Researcher: The target is a tellurite resistance protein from Myxococcota, possibly just one domain of it.

Target sequence: MDVLPETVREVRATPVFDEITLPKGLRQSHRTRADTWGRIEVLEGRLRYVILEPEREEHELTPGAPGVITPGAAHEVVPLGPVRFRVVFLRAE

Starting binder sequence: NMREKFKKIVEELLKEFGKIKTETEMKKFRARQNDEFEEENEDADFDDWLAVATFLQFLYQIWQEARKKGLGEAFKAFLKKLLKSL

Predicted complex (target, then binder):
Amino acid sequence: MDVLPETVREVRATPVFDEITLPKGLRQSHRTRADTWGRIEVLEGRLRYVILEPEREEHELTPGAPGVITPGAAHEVVPLGPVRFRVVFLRAE
Amino acid sequence: NMREKFKKIVEELLKEFGKIKTETEMKKFRARQNDEFEEENEDADFDDWLAVATFLQFLYQIWQEARKKGLGEAFKAFLKKLLKSL
Repeated sequence: MDVLPETVREVRATPVFDEITLPKGLRQSHRTRADTWGRIEVLEGRLRYVILEPEREEHELTPGAPGVITPGAAHEVVPLGPVRFRVVFLRAE
Repeated sequence: NMREKFKKIVEELLKEFGKIKTETEMKKFRARQNDEFEEENEDADFDDWLAVATFLQFLYQIWQEARKKGLGEAFKAFLKKLLKSL
């Protein structure tokens, strides 16, 4: 899983989702813009984060262990029970 | 246009208002509306999707507060007023 560049800044965030409100579009690959990073912030519970490209990676996200979405990457998120999380989007200045 | 998408969401919430009694039912309504938006608008960009998700959270928060205070009729009246402004 990549590390966020130090030169990116937050531009917007999603609402907080839980295991019931999580839209299908976040479960399945949404490709971010080529210049847009994401940070998956878990507020409560556990979330499986699957990176599909270039190679399959699986990570367990928890409070204090965020996920990083690389621009244009295919990914999935899977709740591992009750969870609350949001996605923060970042771009280079 | 996004105004018409928001209008449709409010119309559907008004139609289902009497059937949505629990937080779980309202959460499922939120998820369904996001999914239907994606299915009906395959060409929509991510900013449009985010606007819909944000609008649904706004409605949920107001519904949640109204439910806590026993103000279901006031929430319904709010939705009708909101629909006229869209």

Modeller: All structures and binding effects here are computed predictions, and experiments might show something different.

Researcher: Arg30, in the binder's second helix, rests against target Thr21. What is the net effect of Arg30 to Asp?

Modeller: A predicted loss in binding. Asp30 has no steady contact, and binder Ala31 also leaves Thr21, although binder Ala53 picks up target Phe17. A short, negative side chain may be unwelcome on a loop that already carries the target's Asp18.

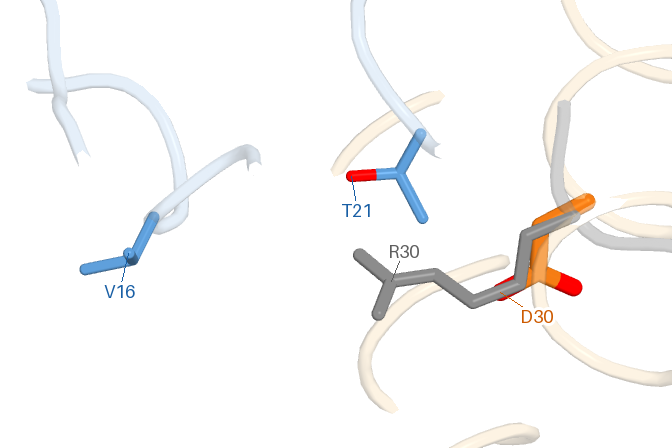
Arg30 to Asp near target Val16 and Thr21, with the old side chain gray, the new one orange and target residues blue. Dashes in these pictures mark polar contacts in a single prediction; the description keeps to bonds found in a majority of the models.

Researcher: Binder Thr24 grazes target Ile20. With Thr24 to Leu and Arg30 to Asn, is binding tighter or looser than for the running best?

Modeller: Much looser, by prediction. The binder has no reliable placement, so there are no contacts to explain the loss or divide the blame.

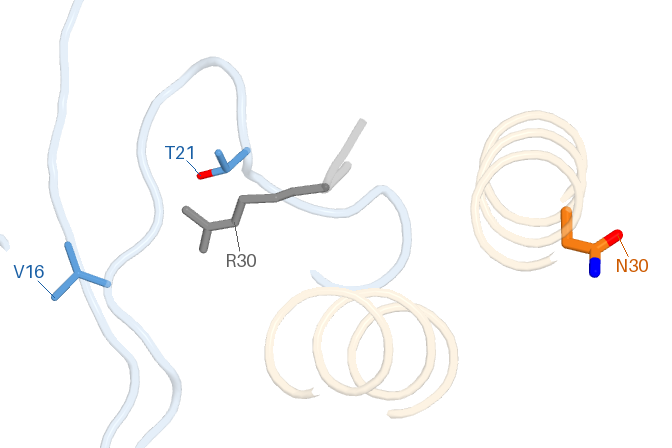
Arg30 to Asn, laid onto the earlier design's pose, near target Val16 and Thr21.

Researcher: Binder Lys27 forms a salt bridge with target Asp18 and lies along Ile20 and Thr21. Binder Glu38 hydrogen-bonds to the backbone of target Gly25. Gain, loss or no change from Lys27 to Arg with Glu38 to His?

Modeller: A predicted loss. Arg27 keeps those contacts and adds a salt bridge to target Glu19, but His38 only brushes target Gly25 and Gln28. Binder Ala31 loses Thr21, while binder Ala53 gains target Phe17. The missing hydrogen bond may matter, though the replacements cannot be separated.

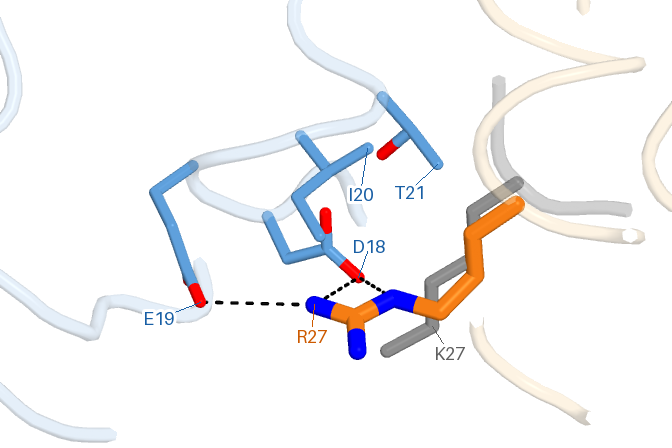
Lys27 to Arg beside target Asp18, Glu19, Ile20 and Thr21.

Researcher: Binder Lys28 just reaches target Ileu20's side of the interface. What is the net effect of Lys28 to Arg with Arg30 to Tyr, at the position facing target Thr21?

Modeller: A computed loss. Arg28 only skims target Ile20 and Tyr30 keeps the Thr21 contact, but binder Ala31 loses it. The bulkier pair may nudge the helix off this loop.

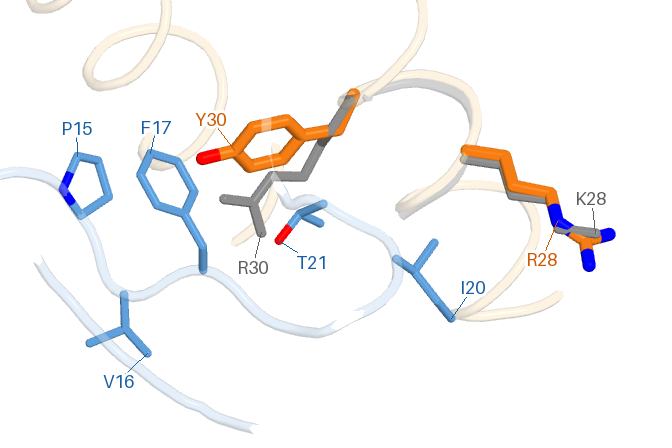
Arg30 to Tyr and Lys28 to Arg near target Val16, Ile20 and Thr21.

Researcher: Leu50, in the binder's third helix, sits against target Arg12 and Thr14. Does Leu50 to Trp, with Lys27 to Arg opposite target Asp18, tighten or loosen binding?

Modeller: It is predicted to loosen greatly, and no dependable pose emerges. Arg27 fitted into the interface earlier, so I suspect the large tryptophan, but this pair cannot prove it.

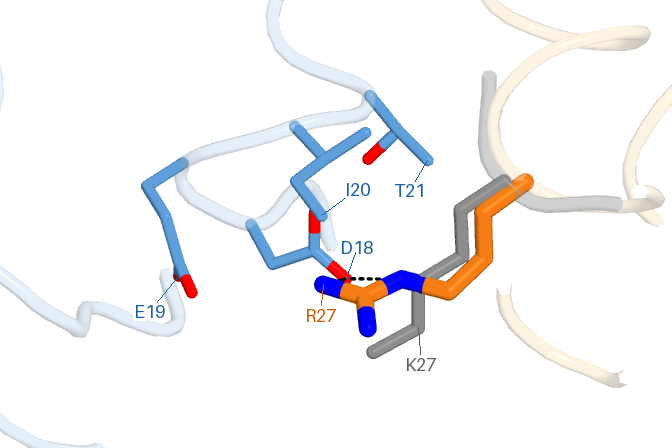
Lys27 to Arg beside target Asp18, Glu19, Ile20 and Thr21.

Researcher: Binder Ala31 touches target Thr21. Gain, loss or no change from Ala31 to Asn?

Modeller: A modelled loss, even though Asn31 hydrogen-bonds to the backbone of target Ile20 and Leu22. Burying an amide means stripping away its water, and the new bonds may not repay that cost.

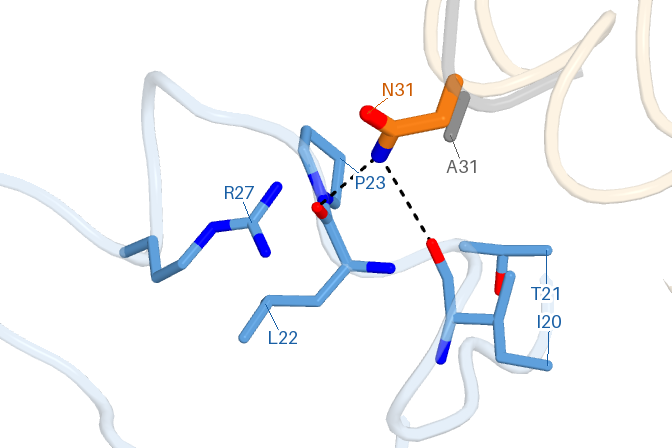
Ala31 to Asn near target Ile20, Thr21 and Leu22.

Researcher: What is the net effect of Lys28 to Tyr alone, where the lysine has only slight contact with target Ile20?

Modeller: A predicted loss. Tyr28 settles against Ile20, but binder Ala31 loses target Thr21 and binder Asn34 loses target Pro23. The ring seems to make its contact at the expense of the rest of the helix.

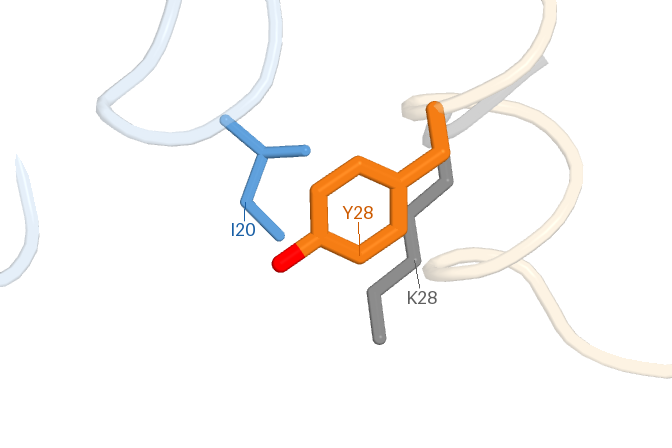
Lys28 to Tyr beside target Ile20.

Researcher: Binder Asn34 leans on target Pro23, and binder Ala53 on target Pro15. Tighter or looser with Asn34 to Asp and Ala53 to Gly?

Modeller: Looser in the prediction, with the pose uncertain. Glycine removes a methyl group and tends to destabilize helices, while aspartate brings charge to a nonpolar ring. Either could contribute.

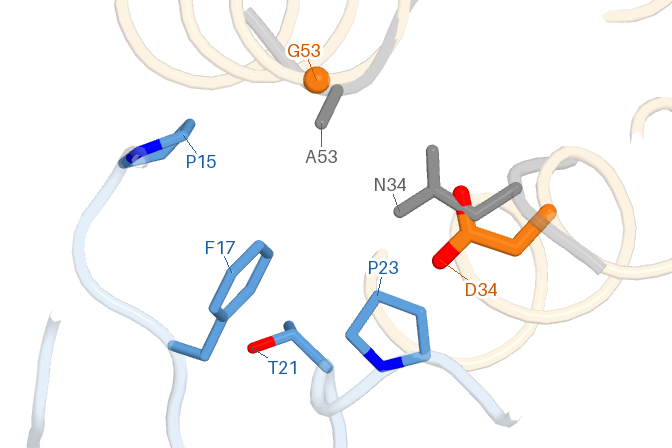
Asn34 to Asp and Ala53 to Gly, laid onto the earlier design's pose, near target Pro15 and Pro23.

Researcher: Gain, loss or no change from Glu38 to Ser, at the binder position bonded to target Gly25?

Modeller: A predicted loss. Ser38 makes no lasting contact, probably because it is too short to reach the backbone. Replacing this glutamate is evidently enough to hurt the predicted binding.

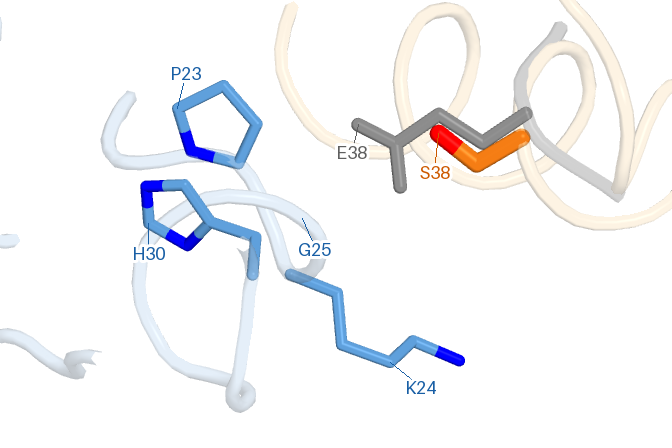
Glu38 to Ser near target Lys24 and Gly25.

Researcher: In the binder's third helix, Phe46 meets target Phe89 and Gln57 meets target Pro15. What is the net effect of Phe46 to Met with Gln57 to His?

Modeller: A predicted gain, and this variant becomes the running best. Met46 keeps Phe89 and adds target Arg33 and Thr36, His57 stays on Pro15, and binder Leu50 now reaches Phe89 too. Flexible methionine may let the helix settle closer, and histidine offers proline a flat ring, but neither can be credited alone.

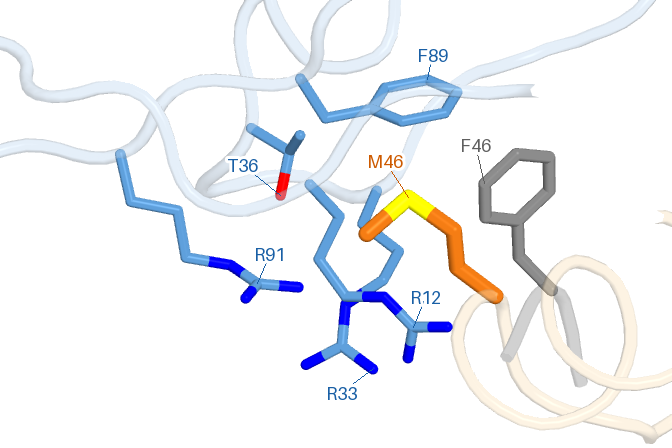
Phe46 to Met among target Arg33, Thr36 and Phe89.

Researcher: Binder Glu38 still bonds to target Gly25. Is the Glu38 to Arg variant tighter or looser than the new running best?

Modeller: Far looser, as modelled. Arg38 touches Gly25 without the hydrogen bond, and binder Met46 loses target Arg33. Glutamate can accept a bond from a backbone NH, which arginine's side chain cannot, and a positive charge may also sit badly near target Lys24.

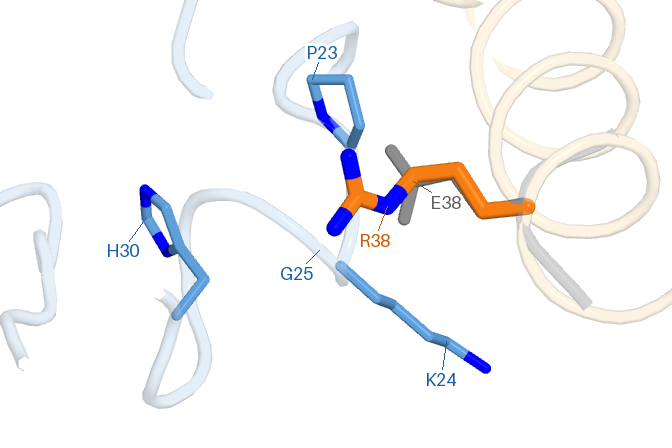
Glu38 to Arg near target Lys24 and Gly25.

Researcher: Glu11, in the binder's first helix, has no regular contact with the target. Gain, loss or no change from Glu11 to Arg?

Modeller: Essentially no predicted change, so the running best stays. Arg11 is also clear of the target, which probably explains why reversing the charge is tolerated. Binder Met46 loses target Arg33 here too, suggesting that contact matters little.

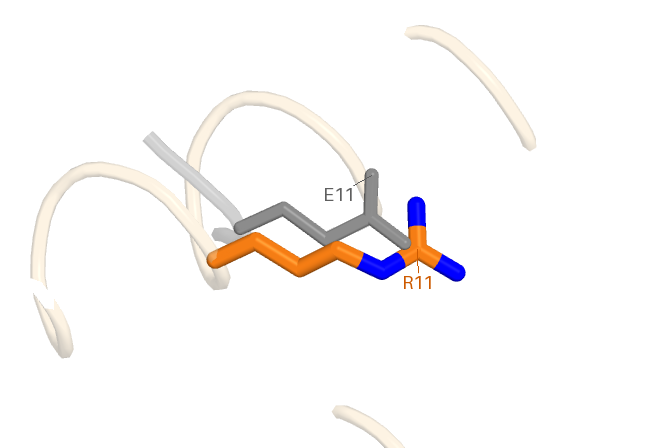
Glu11 to Arg, with no target residue close enough to be drawn.

Researcher: Binder Thr54 lightly touches target Pro15. What is the net effect of Thr54 to Pro?

Modeller: A computed loss. Pro54 presses on Pro15, and binder Asp45 and Met46 find new contacts around target His30, Thr32 and Arg33. However, Met46 leaves Arg33, binder Arg30 leaves target Thr21, and the salt bridge from binder Asp47 to target Arg12 breaks. Proline lacks the NH a helix needs, so it may distort the third helix.

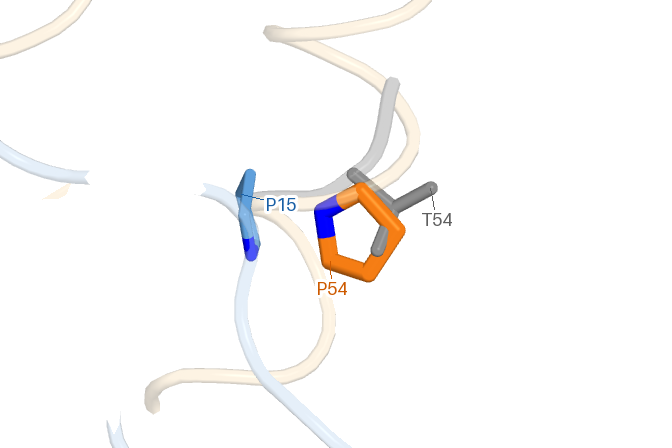
Thr54 to Pro beside target Pro15.

Researcher: Binder Ala53 rests on target Pro15. Tighter or looser with Ala53 to Thr?

Modeller: Tighter by prediction, so Thr53 joins the running best. It contacts both Pro15 and target Phe17, while binder Met46 lets go of target Arg33. The slightly larger side chain probably fills spare room on this nonpolar patch.

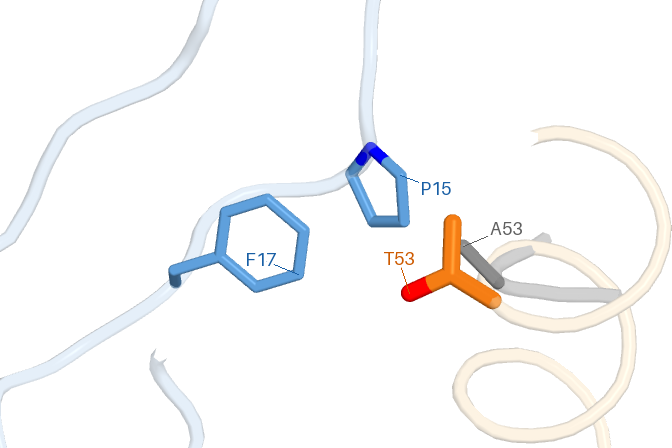
Ala53 to Thr beside target Pro15 and Phe17.

Researcher: Binder Glu39 forms a salt bridge with target Lys24. Gain, loss or no change from Glu39 to Asp?

Modeller: No real change is predicted, and Glu39 stays. Asp39 keeps the salt bridge, presumably because the flexible lysine can reach either acid.

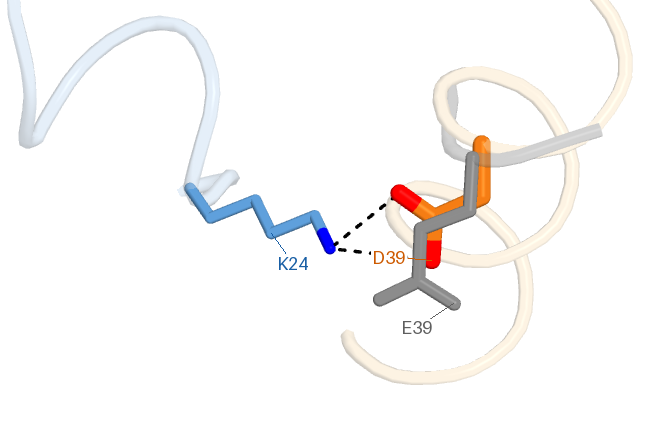
Glu39 to Asp beside target Lys24.

Researcher: Binder Asp47 pairs with target Arg12, and binder Glu38 with the backbone of target Gly25. What is the net effect of Glu38 to Tyr with Asp47 to Phe?

Modeller: A large predicted loss. Tyr38 lies against Gly25 and Phe47 against target Val11, Arg12 and Arg91, but the hydrogen bond and salt bridge are gone. Binder Arg30 and Ala31 also lose target Thr21. Aromatic packing seems a poor substitute for the acids, though each one's share is unknown.

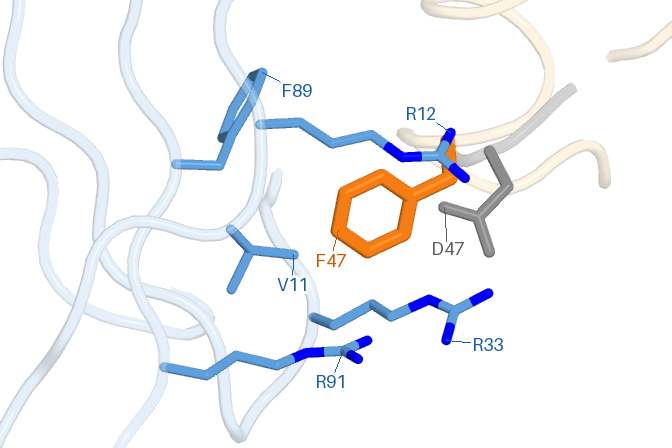
Asp47 to Phe near target Val11, Arg12 and Arg91.

Researcher: Binder Leu50 now contacts target Arg12, Thr14 and Phe89. Tighter or looser with Leu50 to Tyr?

Modeller: Much looser, according to the prediction. Tyr50 keeps Arg12 and Thr14 and hydrogen-bonds to the backbone of target Ala13, but loses Phe89. The space seems shaped for leucine rather than a long, rigid ring, which would also fit the tryptophan variant.

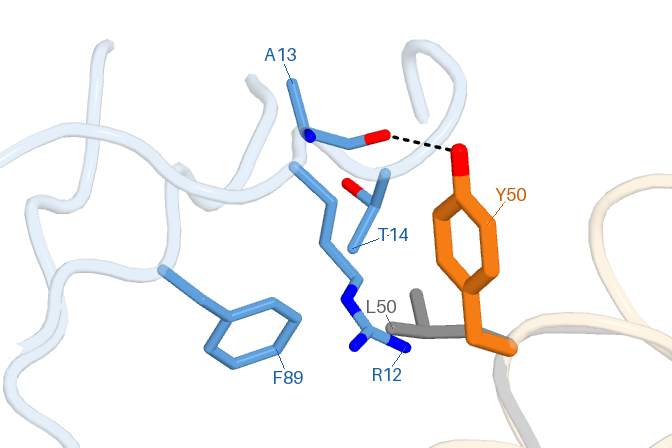
Leu50 to Tyr among target Arg12, Ala13, Thr14 and Phe89.

Researcher: Gain, loss or no change from Leu50 to Gly at that same site, together with Asn34 to Ile opposite target Pro23?

Modeller: A large predicted loss, with no trustworthy pose. Glycine would leave leucine's space empty and could weaken the helix, but Ile34 may contribute as well.

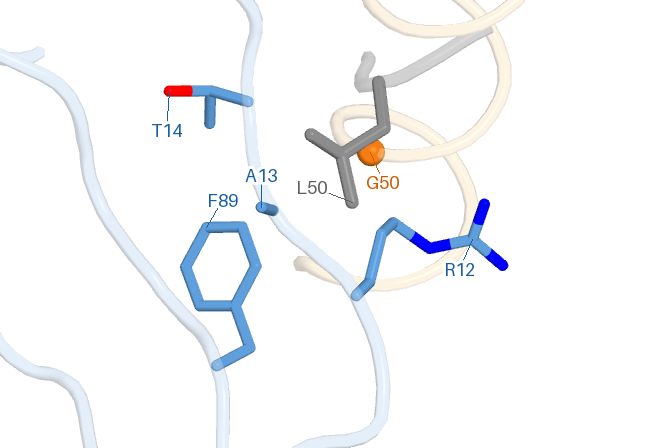
Leu50 to Gly near target Arg12, Thr14 and Phe89.

Researcher: Binder Arg30 still lies against target Thr21. What is the net effect of Arg30 to Val?

Modeller: A predicted gain, making this the running best. Val30 only grazes Thr21, and target Phe17 now contacts binder His57 instead of Thr53. The contacts do not clearly explain the gain. A compact, nonpolar residue may suit this spot better than the arginine, aspartate, asparagine or tyrosine seen earlier, though the last two came with other replacements.

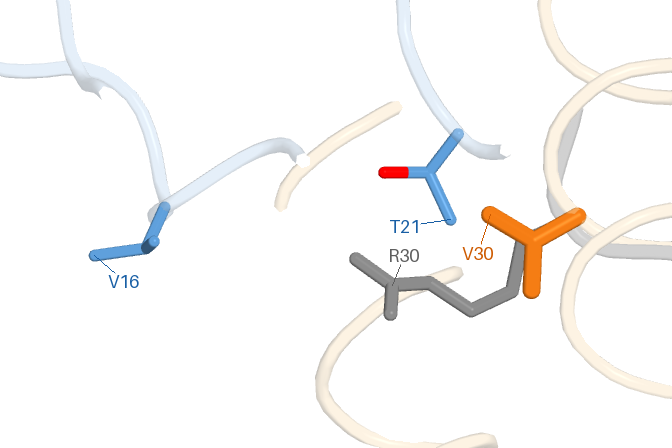
Arg30 to Val near target Val16 and Thr21.

Researcher: Which design is best overall?

Modeller: The one carrying Arg30 to Val, Phe46 to Met, Ala53 to Thr and Gln57 to His. It is predicted to bind far better than the start, with a confidently modelled interface.

Final binder sequence: NMREKFKKIVEELLKEFGKIKTETEMKKFVARQNDEFEEENEDADMDDWLAVTTFLHFLYQIWQEARKKGLGEAFKAFLKKLLKSL

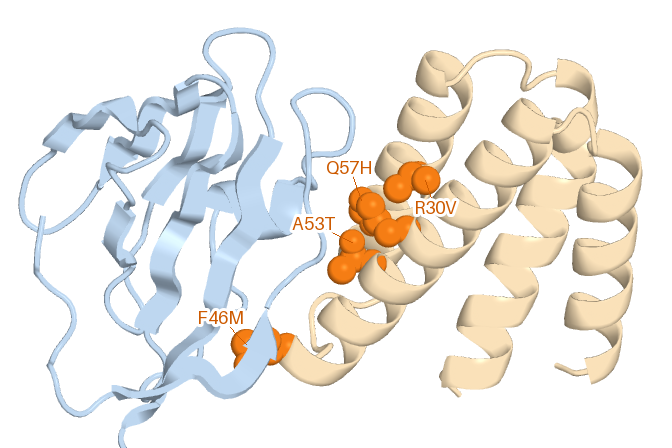
The final complex, with the target pale blue, the binder pale orange and side chains that differ from the start as orange spheres.

Researcher: What does this target want from a binder?

Modeller: The predictions favor a closely fitted third helix: Met46 on target Phe89, medium-sized Leu50 on target Arg12, Thr14 and Phe89, and Thr53 and His57 over the target's Pro15 and Phe17 patch. Binder Trp49, never replaced, spans target Thr14, Phe17, Pro23, Leu26 and Arg31.

Along the second helix, they favor small, nonpolar residues at 30 and 31 by target Thr21, with Asn34 kept on target Pro23. The best design also keeps its charged partners: binder Lys27 for target Asp18, Asp47 for target Arg12, and Asp35 and Glu39 for target Lys24, with aspartate serving about as well at 39. Binder Glu38, reaching the backbone of target Gly25, is favored over every alternative tried.

They argue against aromatic rings at binder positions 28 and 50, a short acid at 30, arginine at 38, proline at 54 and, less certainly, glycine in the third helix. A new hydrogen bond or contact is no guarantee of a predicted gain, especially when it displaces one the binder already has.